Designing a minibinder against a HIT domain-containing protein from Pseudomonadota

Target sequence: MGCVFCNEEGGDVLWEDERMRVVHASAEAEYPGFCRVIWNAHVAEFSDLGAEDREHLMRAVYAVERALRRVMQPSKVNLASLGNQVPHVHWHVIPRFTNDAHFPMSIWSPRQRTVSEAMLGQRRAQATLLRDAVRQEIEQALA

Starting binder sequence: REVIPLNGKELPENYEELVDEAERVVEENRGSSEAQEFEFEGETWYVFRQQDILFIFNKKGIIYVVYR

Predicted complex (target, then binder):
Amino acid sequence: MGCVFCNEEGGDVLWEDERMRVVHASAEAEYPGFCRVIWNAHVAEFSDLGAEDREHLMRAVYAVERALRRVMQPSKVNLASLGNQVPHVHWHVIPRFTNDAHFPMSIWSPRQRTVSEAMLGQRRAQATLLRDAVRQEIEQALA
Amino acid sequence: REVIPLNGKELPENYEELVDEAERVVEENRGSSEAQEFEFEGETWYVFRQQDILFIFNKKGIIYVVYR
């Protein structure tokens, strides 16, 4: 009962299947387009998944990266699994811009700058296209 | 053209005029990929075009997407 990814979606669901889901982490207000790929079952380490399951999950991660690149034209996409706070397999997929709040540092580091409301609004607007883009890219990747 | 409200359930009565003004603003600033600020009926709005899609938004979180 204590795992947030077991008990909650983890964000706004963009796509899901029987084993995993892709969510938009809208609570990350400074990073519109920040997505997570979350394994549905409670498994703590990525290598505890079998090889086929690992491949299945990573194909979705790469598809989300492709969707973000197409829809938001970020300067870079960060891929990170981490899991210290929530030991349940998930991957962060984060669009990064050279003028974002933390560039070139990780988003979990001290802030480097304030991003204008106009720029954040623009990124939020671009992110409204993610549901369709993520679905298209994942369906192609898992076909 | 098709206008889709993403954070609202309905288009306001004056939406055609808003979109017309937004299109003028983005054309005046052709070459910039950054959102352009404009005033419409006492409110600040922003517009940018990406891949033939026009995005119009304000500080209240209202977003309109316009497909040609």

All structures and outcomes here are computed predictions, not laboratory measurements.

1. What does K9A + S33T + Q51N do to the starting binder? S33 makes a backbone hydrogen bond to target Q122, Q51 grazes target R70 and Q73, and K9 has no stable contact. Result: The candidate is predicted to bind more tightly and becomes the baseline, the design on which further substitutions are made. T33 keeps the backbone bond, N51 brushes target L129, and A9 stays out of contact. Binder Y64 gains a hydrogen bond and packing with target T128, while I62 replaces I63 against target A125. These indirect changes may explain the gain, but no single substitution can be credited.

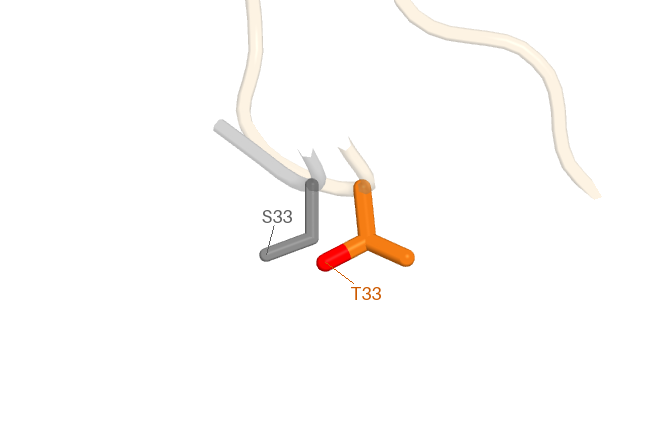
Binder S33T is shown with the old side chain gray and the new one orange; target residues, blue in the close-ups, are too distant to appear here. Only one of the repeated predictions is pictured each time, with dashes for its possible hydrogen bonds; only those that persist from model to model count as bonds in the text.

2. How does F57Q + K59Y + I62E fare? Binder F57 lies against target A118, G121 and Q122, K59 makes a backbone hydrogen bond to target E117, and I62 touches target A125. Result: It ranks far lower, and the baseline stays. No reliable binding pose emerges. Putting polar groups in place of two hydrophobic strand residues probably spoils packing against the target helix.

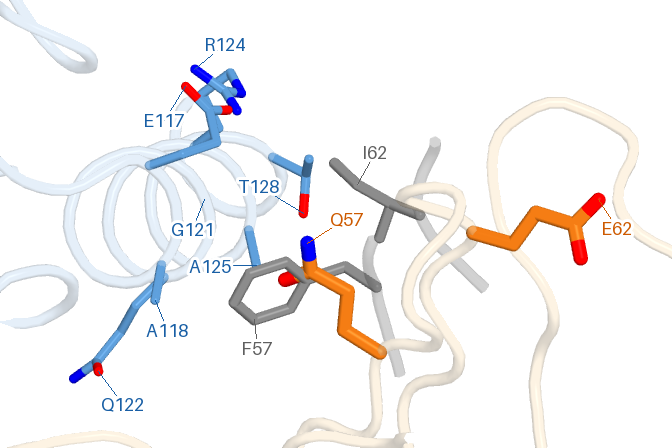
Binder F57Q + I62E is shown with target residues including A118, G121, Q122 and A125.

3. What follows from L6Q + E17K + R30A? Binder loop residue L6 rests on target T128, while E17 and R30 make no lasting contact. Result: The set is computed to be favorable, and all three substitutions join the baseline. Q6 keeps the packing and adds a hydrogen bond to target T128, plausibly helping because an amide can pair with threonine where leucine cannot. The pose also shifts: binder E34, Q50 and I63 gain packing on target M119, Q73 and A125 respectively, while binder I62 and Y64 lose their contacts.

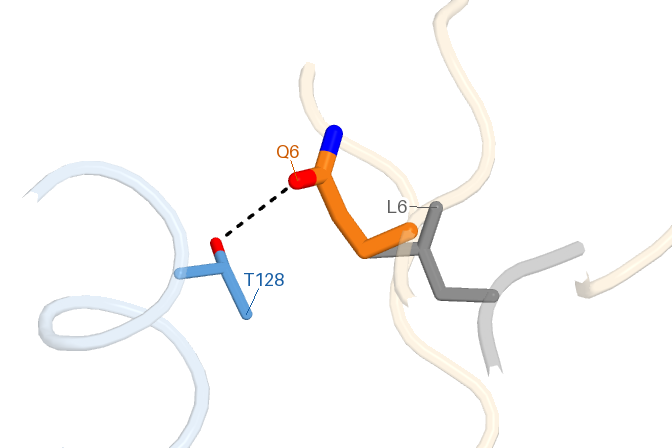
Binder L6Q is shown beside target T128.

4. What is the effect of E34K + F48E + Y67A? Binder E34 touches target M119, F48 covers target Q122, A125 and Q126, and Y67 grazes target L129. Result: Predicted binding is much weaker, with no dependable pose, so the set is dropped. F48E is a likely cause, since it puts a charge where a ring covered the helix, though the other two may contribute.

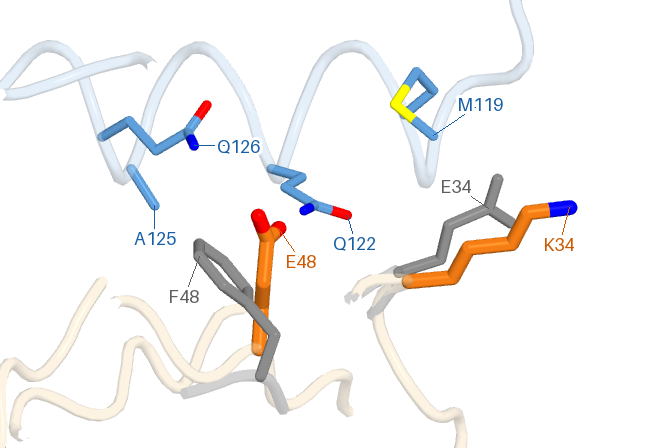
Binder F48E + E34K is overlaid on the baseline pose with target M119, Q122, A125 and Q126.

5. How does Q6Y + E34Y + Q50N compare? Binder Q6 hydrogen-bonds to target T128, and E34 touches target M119. Q50, on the binder's third strand, bonds to target Q126 and the V71 backbone and rests against Q73. Result: This is a poorer predicted binder and is not kept. Both tyrosines preserve packing, but Y6 lacks the hydrogen bond. N50 keeps the target V71 bond and trades Q126 for Q73. Losing the bond to target T128 may account for part of the decline.

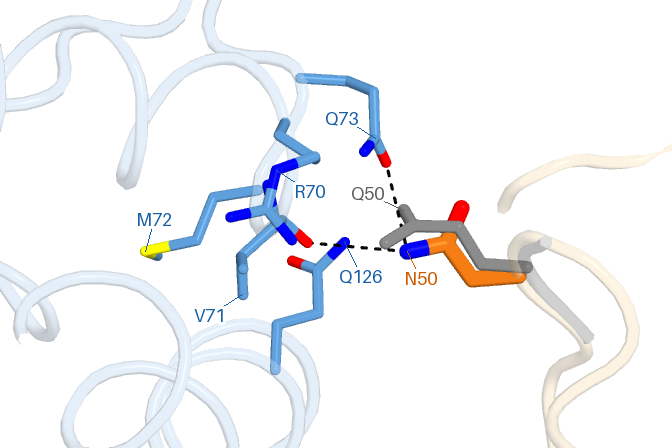
Binder Q50N is shown with target R70 to Q73 and Q126.

6. What happens with E34W + Q50S + F57N? Binder E34 meets target M119, Q50 bridges target V71, Q73 and Q126, and F57 covers target G121 and Q122. Result: The set is computed to be strongly unfavorable and is discarded. The binder cannot be placed with confidence. Serine is probably too short to span the target's loop and helix, and asparagine lacks the broad face that phenylalanine lays over glycine.

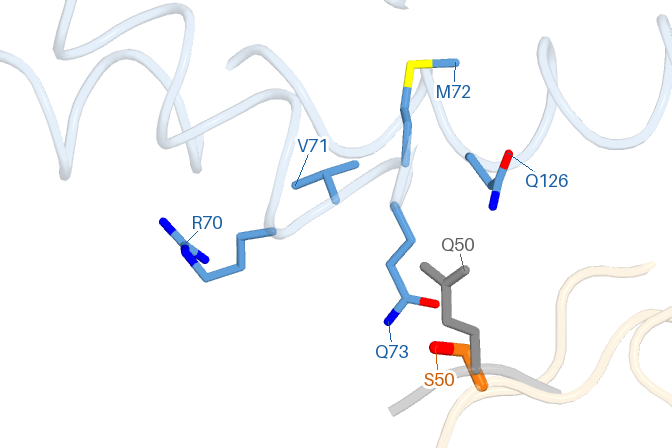
Binder Q50S is overlaid on the baseline pose with target R70 to Q73 and Q126.

7. Where does E34D + N51D + Y67H rank? Binder E34 touches target M119, N51 now hydrogen-bonds to target Q73, and Y67 brushes target L129. Result: It ranks far lower, leaving the baseline unchanged. D34 only grazes target Q122, and neither D51 nor H67 holds a contact. Several peripheral losses, including the hydrogen bond, may add up.

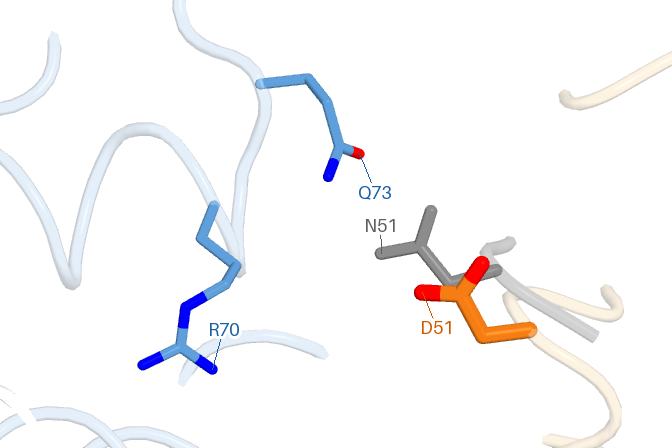
Binder N51D is shown with target R70 and Q73.

8. What does T33S + E34D + I62P do? Binder T33 makes a backbone hydrogen bond to target Q122, E34 meets target M119, and I62 has no stable contact. Result: Predicted binding is about the same, and the baseline is retained. S33 keeps the bond, P62 stays out of contact, and D34 only skims target M119 and Q122. Close packing on M119 therefore seems dispensable, which points to N51D or Y67H in candidate 7.

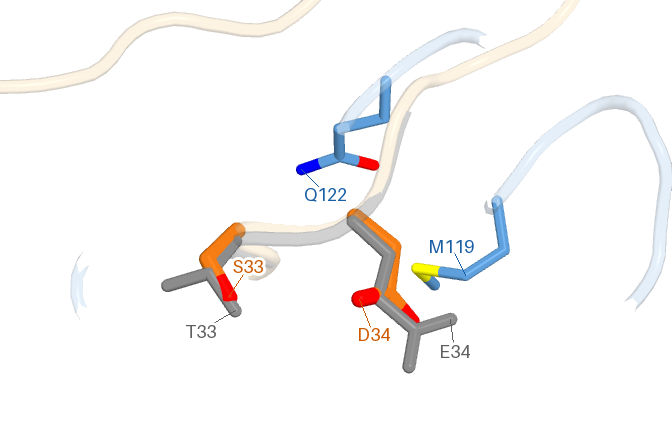
Binder E34D + T33S is shown with target M119 and Q122.

9. How does Q50V + F55L + Y67M fare? Binder Q50 bonds to target V71 and Q126, F55 sits on target A125 and L129, and Y67 grazes that same leucine. Result: The set is predicted to weaken binding and is left behind. V50 packs against target L129 without the hydrogen bonds, and L55 touches target A125, Q126 and L129. Binder I53 and F57 gain packing, but Q6 loses its bond to target T128 and F48 leaves target A125. The added hydrophobic contact apparently cannot repay these losses.

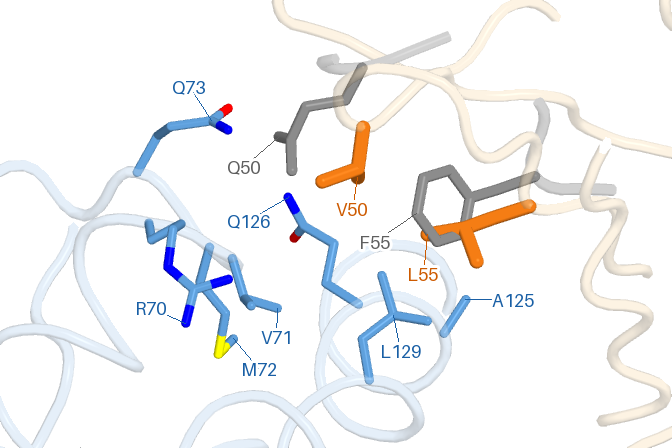
Binder Q50V + F55L is shown with target residues including V71, A125, Q126 and L129.

10. What comes of Y46F + Q50N + F55Y? Binder Y46 touches target A118, Q50 bridges target V71, Q73 and Q126, and F55 covers target A125 and L129. Result: The candidate ranks about level with the baseline, which stays. Both rings keep their contacts, and Y55 also reaches target Q126. N50 bonds only to target Q73, while binder N51 gains a bond to the target R70 backbone. Conserved aromatic packing and rearranged hydrogen bonds probably offset what is lost.

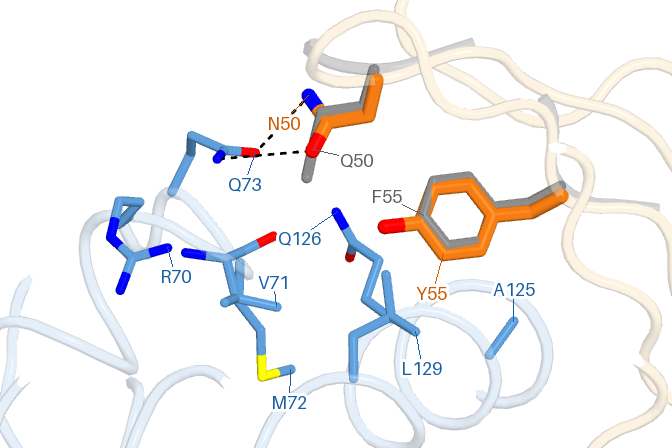
Binder Q50N + F55Y is shown with target residues including R70, Q73, A125, Q126 and L129.

11. What is the effect of F55N + I63Q + V65H? Binder F55 shares target A125 with I63 and target L129 with V65. Result: This is a far poorer predicted binder, lacking a reliable pose, and is set aside. Alanine and leucine side chains offer no hydrogen-bond partners, so burying polar groups against them is probably costly.

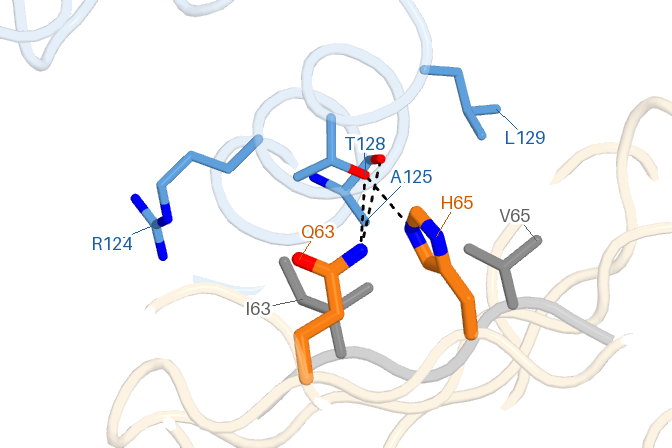
Binder I63Q + V65H is shown with target R124, A125, T128 and L129.

12. How does E34D + N51I + F57H compare? Binder E34 touches target M119, N51 bonds to target Q73, and F57 lies over target G121 and Q122. Result: It is predicted to bind more weakly, so the baseline holds. D34 grazes target Q122, I51 loses contact, and H57 preserves the ring's contacts. The missing hydrogen bond or the more polar ring could be responsible.

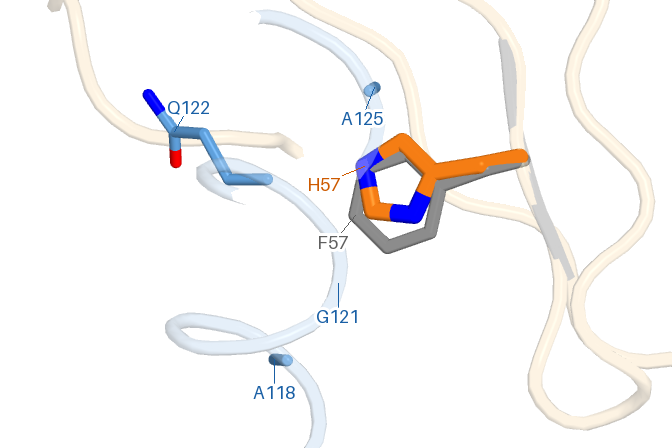
Binder F57H is shown with target A118, G121, Q122 and A125.

13. What happens with Q6L + Q50T + F55I? Binder Q6 bonds to target T128, Q50 bonds to target V71 and Q126, and F55 rests on target A125 and L129. Result: The set is predicted to weaken binding greatly and is dropped. No trustworthy pose is found. Leucine's side chain cannot hydrogen-bond, and the shorter, branched threonine and isoleucine may fail to reach their partners.

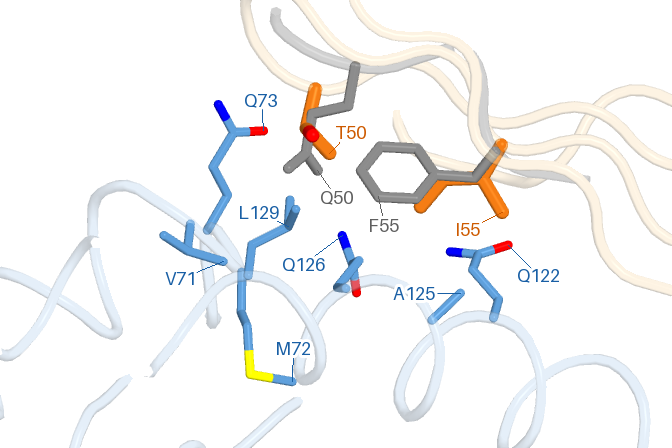
Binder Q50T + F55I is shown with target residues including V71, A125, Q126 and L129.

14. Where does Y46V + F57N + I63F rank? Binder Y46 meets target A118, F57 covers target G121 and Q122, and I63 touches target A125. Result: It ranks much lower and is not adopted. V46 keeps its contact, but N57 only skims target G121 and A125, and F63 has no stable partner. In a shifted pose, binder E37 and K59 engage target A118 and E117, while binder Q6 and E34 lose their contacts. Removing two rings and adding one elsewhere probably changes how the sheet sits on the helix.

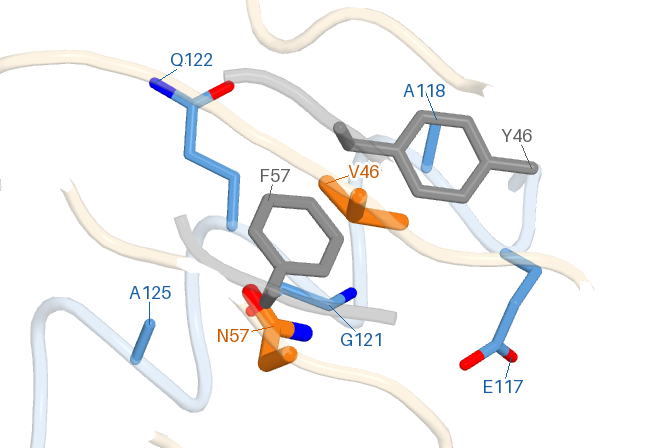
Binder F57N + Y46V is shown with target E117, A118, G121, Q122 and A125.

15. What does Q6T + T33N + Q50V do? Binder Q6 bonds to target T128, T33 makes a backbone bond to target Q122, and Q50 bonds to target V71 and Q126. Result: The combination is computed to be very unfavorable, and the baseline remains. N33 keeps its bond, but T6 retains only packing, and V50 merely brushes target Q73 and Q126. Losing the hydrogen bonds of both glutamines is the likely cost.

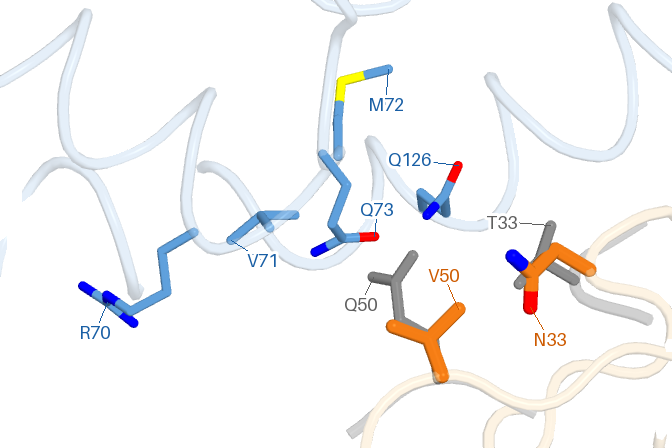
Binder Q50V + T33N is shown with target R70 to Q73 and Q126.

16. What follows from E34N + F48N + F55L? Binder E34 touches target M119, F48 covers target Q122, A125 and Q126, and F55 meets target A125 and L129. Result: The candidate is predicted to bind far more weakly and is discarded. Its pose is uncertain, but shrinking two central aromatic residues probably leaves the target helix poorly covered.

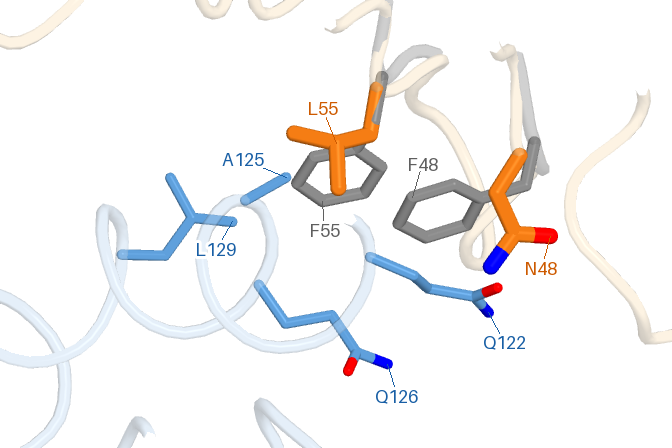
Binder F55L + F48N is overlaid on the baseline pose with target Q122, A125, Q126 and L129.

17. How does E34D + Y46K + F57V fare? Binder E34 meets target M119, Y46 touches target A118, and F57 covers target G121 and Q122. Result: It is a much poorer predicted binder and is not kept. The binder docks differently, with D34 grazing target R124, K46 bonding to the target T128 backbone, and V57 against target A125 and L129. This suggests that one or both lost rings help set its position along the helix.

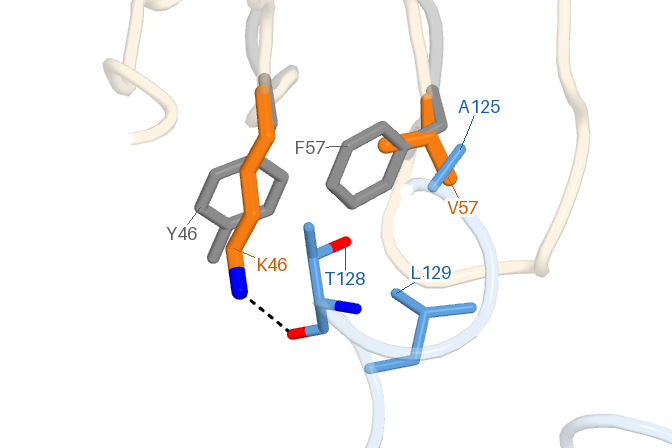
Binder F57V + Y46K is shown with target A125, T128 and L129, with the baseline binder overlaid on the new pose.

The best design overall is candidate 3, which carries K9A + S33T + Q51N and L6Q + E17K + R30A. It ranks far higher than the start, and its interface is predicted with confidence.

Final binder sequence: REVIPQNGAELPENYEKLVDEAERVVEENAGSTEAQEFEFEGETWYVFRQNDILFIFNKKGIIYVVYR

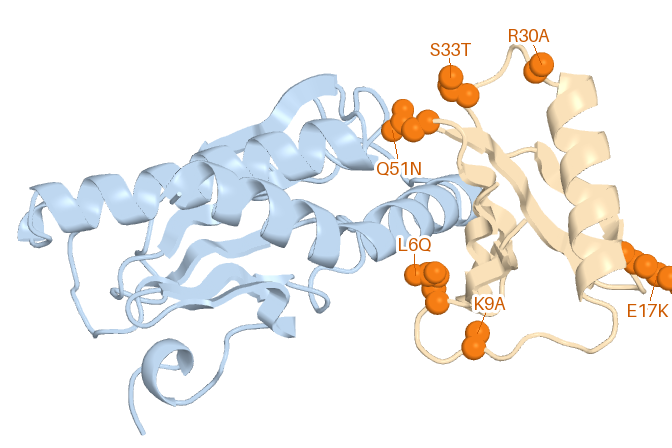
The final complex is shown with the target pale blue, the binder pale orange, and side chains that differ from the start as orange spheres.

The predictions favor a hydrophobic binder sheet laid over the target helix from A118 to L129. They prefer phenylalanine at binder positions 48 and 57, phenylalanine or tyrosine at 46 and 55, and aliphatic side chains at 63 and 65. Around this patch they favor amides: binder Q6 for target T128, and Q50 and N51 for the region around target V71, Q73 and Q126. N50 is tolerated in one combination where the hydrogen bonds rearrange. Binder positions 33 and 35 supply backbone bonds to target Q122, and conservative changes at 33 and 34 appear acceptable.

Because substitutions always come in groups, these preferences are inferences. The predictions argue against putting charged or small polar residues in the hydrophobic patch, replacing its rings with smaller aliphatic groups, or trading the surrounding hydrogen bonds for packing alone.